Reading a nanobody interface with a PqqD family protein

The target is a PqqD family protein from Eubacteriales, possibly a single domain of it: MKLSPNFLIHVQDDEHLLIPVSDAKFSGVVRGNKTFGAIISCLKDETTEEGIVESLKAQFEGADEEVIKADVAKALSELRKIEAITD

The starting binder is a nanobody of 120 residues: QVKLQQSGGGLVQPGGSLRLSCAASESVTGILSMGWYRQAPGNQRELVATIYSDGRAIYADSVKGRFTISRDNAKNTVYLQMNNLEPGDTAVYYCNLLLKATSIAGYDYWGQGTQVTVSS

Predicted starting complex, target first:
């Protein structure tokens, strides 16, 4: 899986944005925290859900692994609903 | 998908009043906030007022006491009552809707903008 070319990553202040461009049907902007930013950064290249979880575990020392897994699973589910992920 | 329909605005003399409206195209759950931003030529978009799901409102210092934000949950509509308008209030006003998507991200929806012009 990787980020659809119909979305751009933009960081503004402490917020991580996913902005629809070109032919995207999603009409809003996704606004997320640093954890969300790390997830979408992993999606710049082909990856897996487990690969994203391992990357976040390495980046967020002391974070609860089950919380990371839940955040990743839910974020990927929402990103698929807006067609932000390609397989 | 949610769309925001803005109405109101226009040309007004200093000291005048306007009321802006913004309606969501459908009933939505998970609203964190609705609000109004403005952008004057050559400036960045700035916050004017935000109303949270619990009814708490915040205002930019420049509009406190003159502007009132309110929400009608049954109509999925937010209002901005603008009183004692000044030339510095001239801008395009954008409605914003923030929905919670996950614990780490939300969806921002924006209206198309409404011009407000206060003639000096």
């Amino acid at each position: 899986m990787k980020l659809s070319p119909n979305f751009l990553i933009h960081v503004q202040d402490d917020e991580h944005l996913l902005i629809p461009v070109s032919d995207a049907k999603f009409s809003g902007v996704v606004r997320g925290n640093k954890t969300f930013g790390a997830i979408i950064s992993c999606l710049k290249d082909e990856t897996t859900e487990e690969g994203i979880v391992e990357s976040l575990k390495a980046q967020f020392e002391g974070a609860d692994e089950e919380v990371i897994k839940a955040d990743v699973a839910k974020a990927l589910s929402e990103l698929r609903k807006i067609e932000a992920i390609t397989d | 998908q949610v769309k925001l329909q803005q109405s109101g605005g226009g040309l007004v003399q200093p000291g005048g009043s306007l009321r802006l409206s913004c309606a969501a195209s459908e009933s939505v759950t998970g609203i964190l906030s609705m609000g109004w931003y403005r952008q004057a030529p050559g400036n960045q978009r700035e916050l004017v007022a935000t109303i949270y799901s619990d009814g708490r409102a915040i205002y930019a210092d420049s509009v406190k006491g003159r502007f009132t934000i309110s929400r009608d949950n049954a109509k999925n509509t937010v209002y901005l009552q603008m009183n004692n308008l000044e030339p510095g209030d001239t801008a395009v006003y954008y409605c914003n809707l923030l929905l919670k998507a996950t614990s780490i991200a939300g969806y921002d929806y924006w209206g198309q903008g409404t011009q407000v012009t206060v003639s000096s």

Numbering runs sequentially along each chain, not by an antibody scheme. Nothing here is measured: the structures and all effects on binding are a model's predictions.

The site joins a target strand, Val29 to Gly32, and its flanking loops to a helical surface bearing Thr35, Phe36, Asp71, Lys74, Glu78 and Ile82. The binder's CDR3 loop pairs its backbone with that strand and reaches across to the helices, while its N-terminus lies by target Ser27. Every substitution is made in the binder, on the running best, which at first is the starting design.

1. Problem: Binder Ile104 forms a backbone hydrogen bond with target Asn33 and packs against Asn33, Thr35, Phe36 and Asp71. Does I104P cost us anything in predicted binding? Solution: Yes, predicted binding is lost, and the starting design stays. The model cannot place the variant reliably. Proline has no backbone NH and restricts the chain's shape, so it probably disturbs the pairing with Asn33.

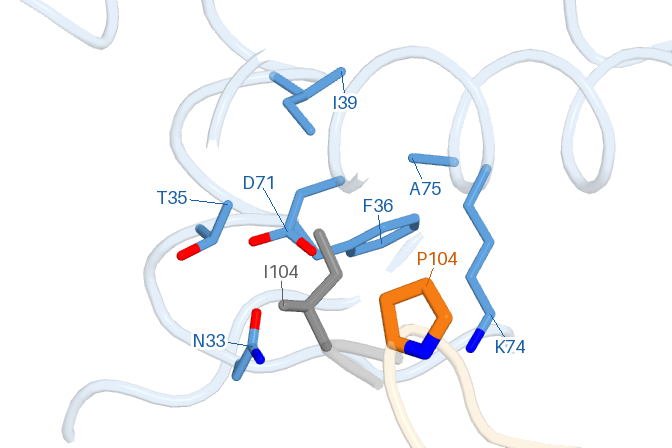
I104P near target Asn33, Thr35, Phe36 and Asp71, with the old side chain gray, the new one orange and target residues blue. Each close-up shows one of several predicted models, with close polar atoms joined by dashes; the text counts only contacts that most of the models share.

2. Problem: Binder Ser103 hydrogen-bonds to target Asp71, and Ala105 rests on target Phe36. After S103D+A105P, how well is this binder expected to bind? Solution: Probably less well than before, so we keep neither substitution. No dependable pose emerges. Aspartate may be repelled by Asp71, and proline may distort the loop, but the trial cannot separate the two.

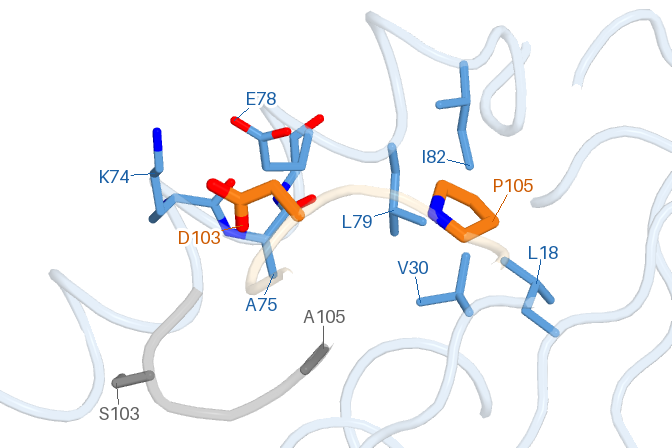
S103D+A105P laid onto the earlier design's pose, near target Val30, Lys74, Ala75 and Glu78.

3. Problem: Binder Thr102 lies against target Lys74 and Glu78, and Ala105 against Phe36. If we make T102Y+A105E, do we lose predicted affinity? Solution: Yes, it falls, and the pair is dropped. The binding arrangement is uncertain. Tyrosine could crowd the helix, or glutamate could bring an unpartnered charge to a nonpolar spot; either or both may be responsible.

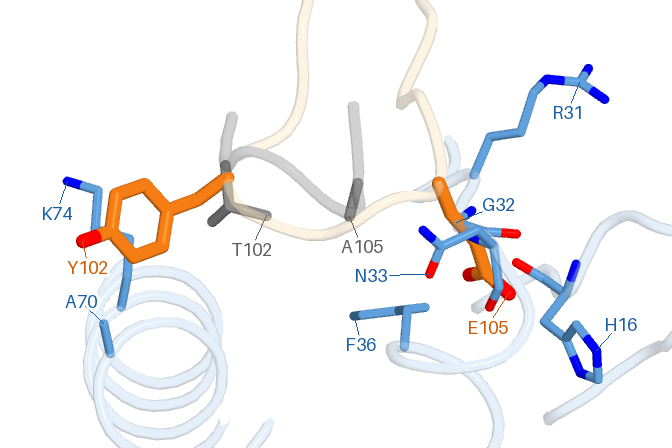
T102Y+A105E laid onto the earlier design's pose, near target Arg31, Asn33, Phe36 and Lys74.

4. Problem: Binder Tyr107 packs against target Phe26, Val30 and Ile82 and hydrogen-bonds to Glu78. What is the expected affinity change for the Y107R variant? Solution: A decrease, so tyrosine stays. The model settles on no trustworthy complex. Although arginine could pair with Glu78, the other neighbors are hydrophobic and likely prefer an aromatic ring to a charge.

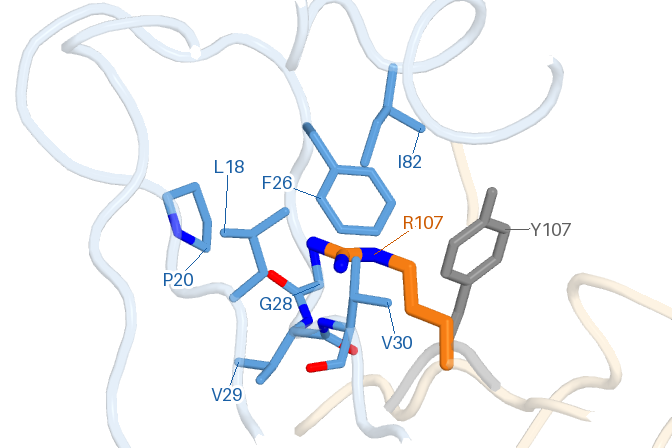
Y107R laid onto the earlier design's pose, near target Phe26, Val30 and Ile82.

5. Problem: Binder Ala101 only grazes target Lys74 and Glu78. Is A101H predicted to weaken or strengthen the binder's grip? Solution: To weaken it, and we keep alanine. The variant's placement is unreliable, and such faint original contacts do not explain the loss. Perhaps the larger ring alters the loop's shape.

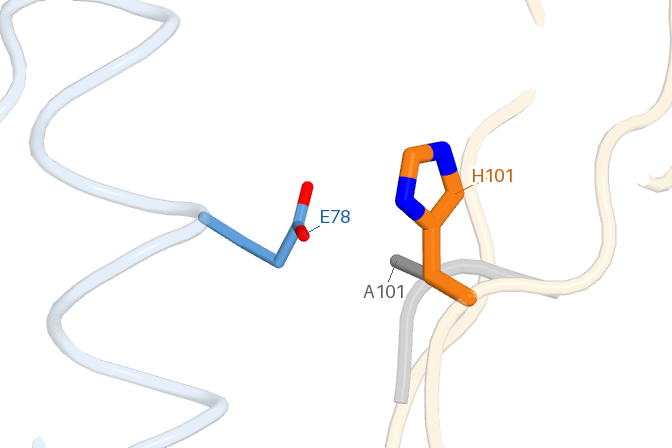
A101H beside target Glu78.

6. Problem: Binder Ser103 offers its hydroxyl to target Asp71. True or false: the S103L variant would outperform the running best in predicted binding. Solution: False, it would underperform, and serine remains. There is no firm pose to inspect. Leucine cannot donate a side-chain hydrogen bond, which plausibly makes it a poor neighbor for a carboxylate.

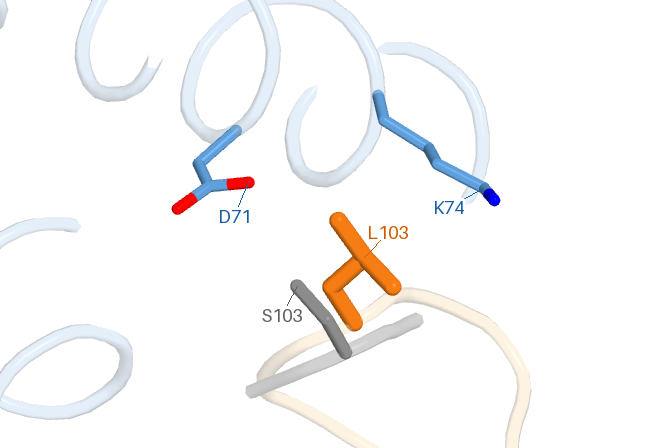
S103L near target Asp71 and Lys74.

7. Problem: Binder Ile104 pairs its backbone with target Asn33 and touches Thr35, Phe36 and Asp71 as well. Does I104N cost us anything in modelled binding? Solution: No, the modelled gain is large, and this becomes the running best. Asn104 keeps the backbone bond and the packing on Asn33 and Thr35, and adds hydrogen bonds to Asn33 and Asp71. Packing on Phe36 and Asp71 goes, as does the bond from binder Ser103 to Asp71. A compact amide apparently satisfies these polar neighbors better than a hydrocarbon does.

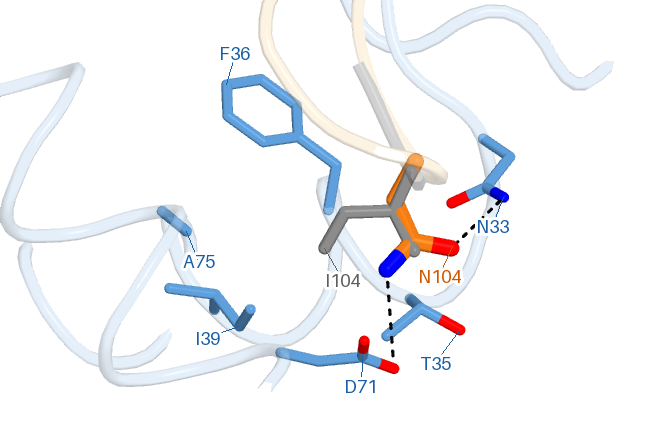
I104N among target Asn33, Thr35, Phe36 and Asp71.

8. Problem: Binder Asn104 now hydrogen-bonds to target Asn33 and Asp71, while Ala105 sits on Phe36. After N104K+A105W, how well is this binder expected to bind? Solution: Probably far less well than before, and both substitutions are discarded. The model finds no convincing way to dock it. Lysine may fail to reproduce the amide's bonds, and tryptophan may be too large, but we cannot divide the blame.

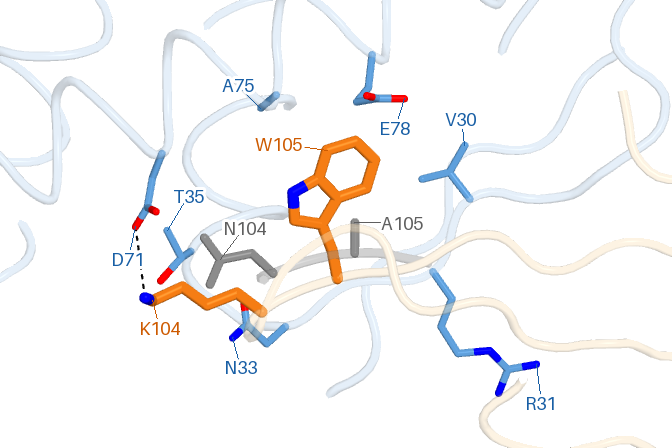
N104K+A105W near target Val30, Asn33, Asp71 and Glu78.

9. Problem: In the running best, binder Ser103 merely brushes target Asn33 and Asp71. If we make S103I, do we lose predicted affinity? Solution: Yes, it falls sharply, so serine stays. The pose is again in doubt. As with leucine, a greasy side chain beside Asp71 seems unwelcome, even when the residue it replaces makes little contact.

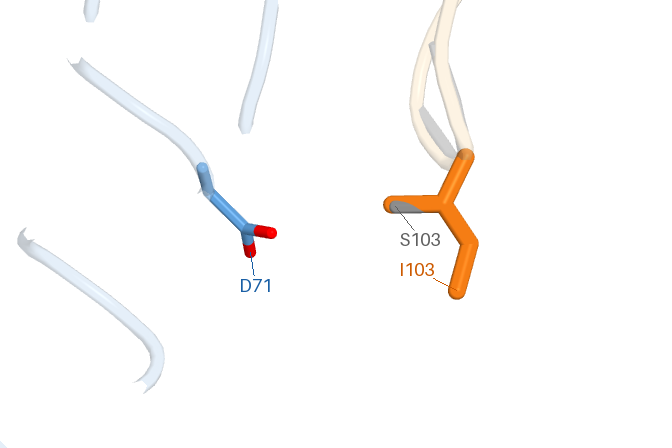
S103I beside target Asp71.

10. Problem: Binder Ser103 is in light contact with target Asn33 and Asp71, while Asp108 pairs its backbone with target Val29 and forms a salt bridge with Arg31. What is the expected affinity change for S103R+D108E? Solution: An increase, and both substitutions enter the running best. Arg103 packs against Asp71 and forms a salt bridge with it, while Glu108 preserves the aspartate's interactions. The new charge pair is a plausible cause, but neither substitution is tested alone.

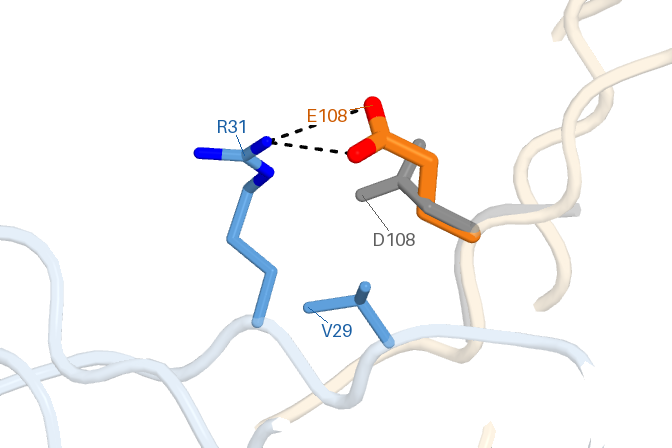
D108E near target Val29 and Arg31.

11. Problem: Binder Gly106 meets target Arg31 through a backbone hydrogen bond. Is G106N predicted to weaken or strengthen the grip? Solution: Neither; the predicted grip is essentially unchanged, and glycine is retained. Asn106 keeps the backbone bond but adds no contact, and binder Gln1 loses a hydrogen bond to the backbone of target Lys25. There seems to be room for a side chain here, though this one finds no partner.

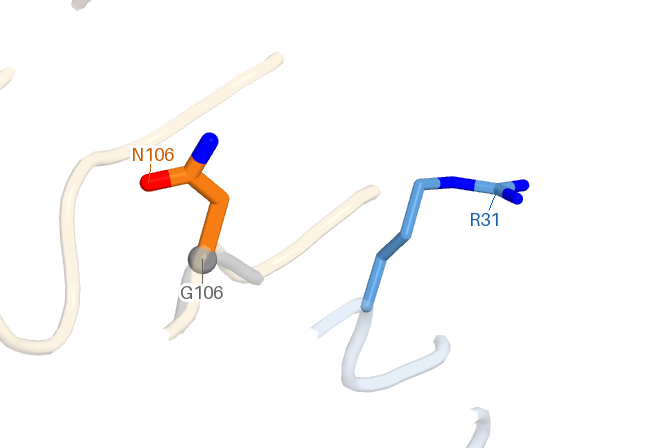
G106N beside target Arg31.

12. Problem: Binder Ala105 sets its methyl group against target Phe36. True or false: the A105T variant would outperform the running best in predicted binding. Solution: False, it would underperform by a wide margin, and alanine stays. Thr105 touches target Val30 as well as Phe36, and binder Glu108 gains packing on Arg31. However, binder Tyr107 loses its packing on Ile82 and its bond to the Glu78 backbone, and Gln1 loses its bond to Lys25. A polar, beta-branched residue may sit badly in this nonpolar spot and shift Tyr107.

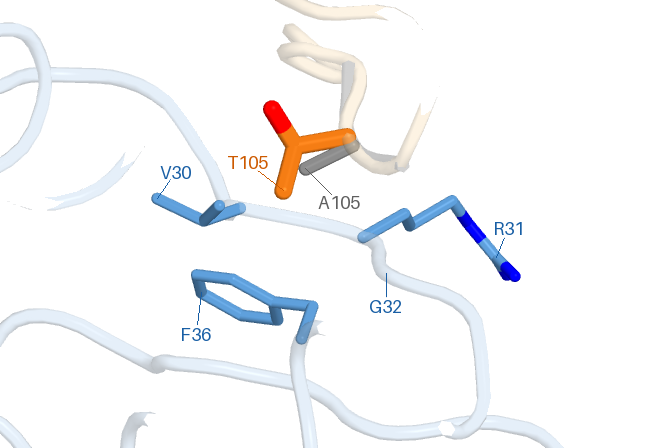
A105T near target Val30, Arg31, Gly32 and Phe36.

13. Problem: Binder Gly106 still has only its backbone bond to target Arg31. Does G106Y cost us anything in computed binding? Solution: No, computed binding improves, and we carry it forward. Tyr106 keeps the backbone bond, packs on Arg31 and hydrogen-bonds to target Glu15. Binder Glu108 also gains packing on Arg31, while Gln1 loses its bond to Lys25. Unlike asparagine, tyrosine offers a flat ring for arginine to lie against and the length to reach Glu15, which probably explains the difference.

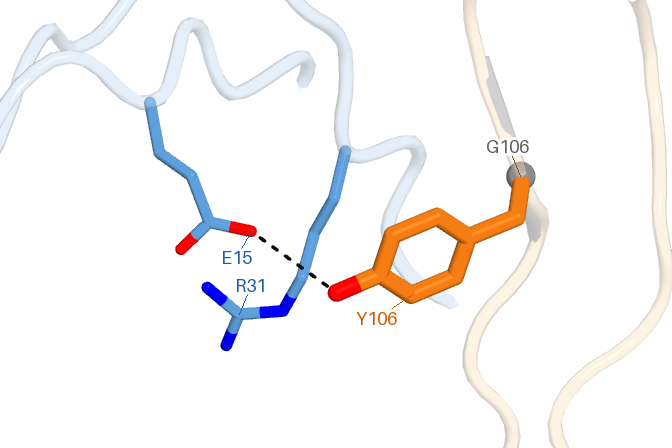
G106Y near target Glu15 and Arg31.

14. Problem: Binder Ala105 continues to pack on target Phe36. After A105F, how well is this binder expected to bind? Solution: Probably about as well as before, so the running best keeps alanine. Phe105 reaches target Val30, Phe36, Ala75, Glu78 and Leu79, but binder Gln1 loses packing on Lys25, and Thr102 on Glu78. The gains and losses may cancel. Since a ring is accommodated, threonine's trouble is more likely polarity or branching than size.

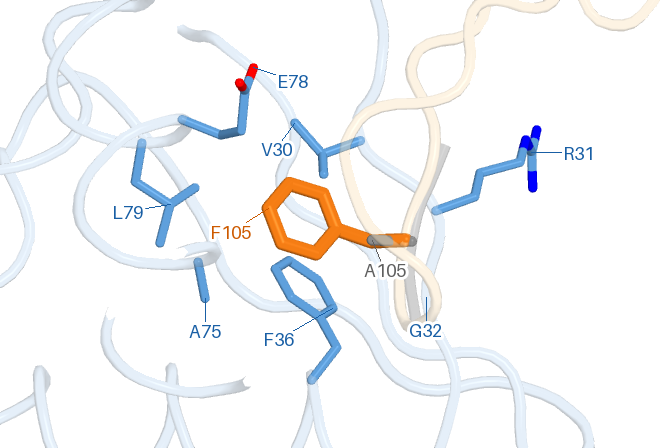
A105F among target Val30, Phe36, Ala75, Glu78 and Leu79.

15. Problem: Binder Ile31, in CDR1, has no consistent contact with the target. If we make I31V, do we lose predicted affinity? Solution: No, it is kept, but with no gain the running best stands. Valine makes no lasting contact either, and trimming a carbon away from the interface appears to matter little.

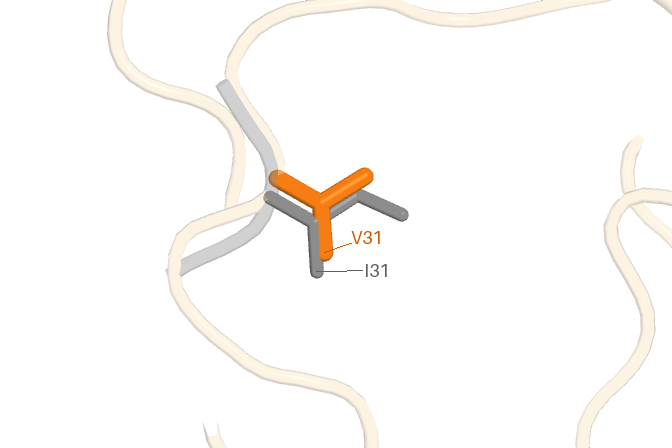
I31V, with no target residue close enough to be drawn.

16. Problem: Binder Arg103 packs against target Asp71 and forms a salt bridge with it. What is the expected affinity change for the R103H variant? Solution: None to speak of, and arginine stays. His103 hydrogen-bonds to Asp71 instead, while binder Thr102 loses packing on Glu78. This suggests that a suitable hydrogen-bond donor can serve here without a full salt bridge.

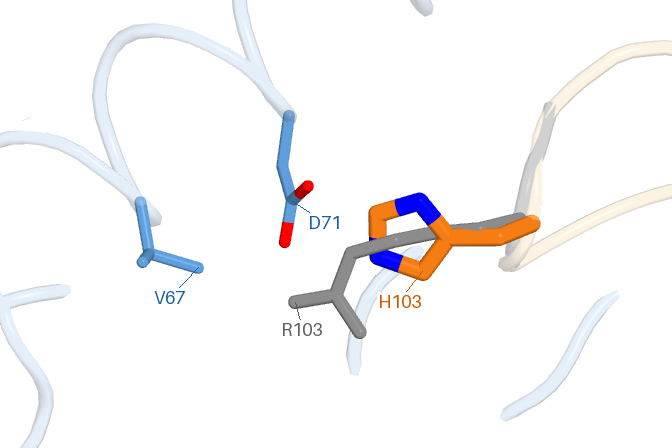
R103H near target Val67 and Asp71.

17. Problem: Binder Tyr109 lies against target Phe26 and Gly28. Is Y109V predicted to weaken or strengthen the grip? Solution: To weaken it, so tyrosine is kept. Val109 holds no steady contact with the target. Binder Val2 also loses its backbone hydrogen bond to Ser27, and Thr102 its packing on Glu78. Valine is probably too short to reach this target loop, loosening the nearby N-terminus too.

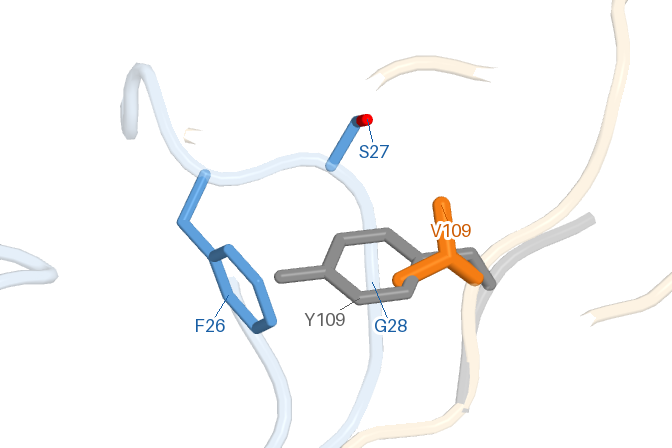
Y109V near target Phe26, Ser27 and Gly28.

The best design overall comes from trial 13 and carries S103R+I104N+G106Y+D108E. It is predicted to bind far better than the starting design, with a confidently modelled interface.

Its sequence is: QVKLQQSGGGLVQPGGSLRLSCAASESVTGILSMGWYRQAPGNQRELVATIYSDGRAIYADSVKGRFTISRDNAKNTVYLQMNNLEPGDTAVYYCNLLLKATRNAYYEYWGQGTQVTVSS

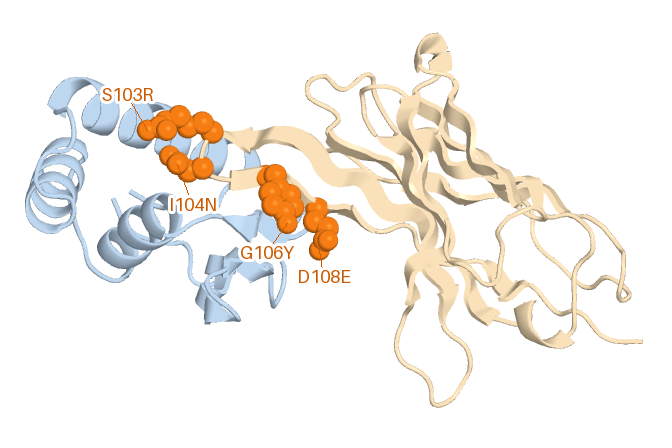
The whole final complex, with the target pale blue, the binder pale orange and the side chains that differ from the start as orange spheres.

What does this target want from a binder? The predictions favor a CDR3 whose backbone pairs with target Asn33, Arg31 and Val29 through positions 104, 106 and 108. Around target Asp71 they favor polar donors: asparagine at 104 above all, and arginine or histidine at 103. Target Arg31 is well served by an acidic residue at 108 and by tyrosine at 106, which also reaches Glu15. Tyrosine at 107 covers the hydrophobic patch of target Phe26, Val30 and Ile82, and tyrosine at 109 covers Phe26 and Gly28. Position 105 suits a nonpolar residue, with alanine doing as well as phenylalanine.

The predictions argue against proline at 104, leucine or isoleucine at 103, threonine at 105, histidine at 101, arginine at 107 and valine at 109. They favor side chains that match their neighbors' chemistry while leaving the loop's other contacts in place.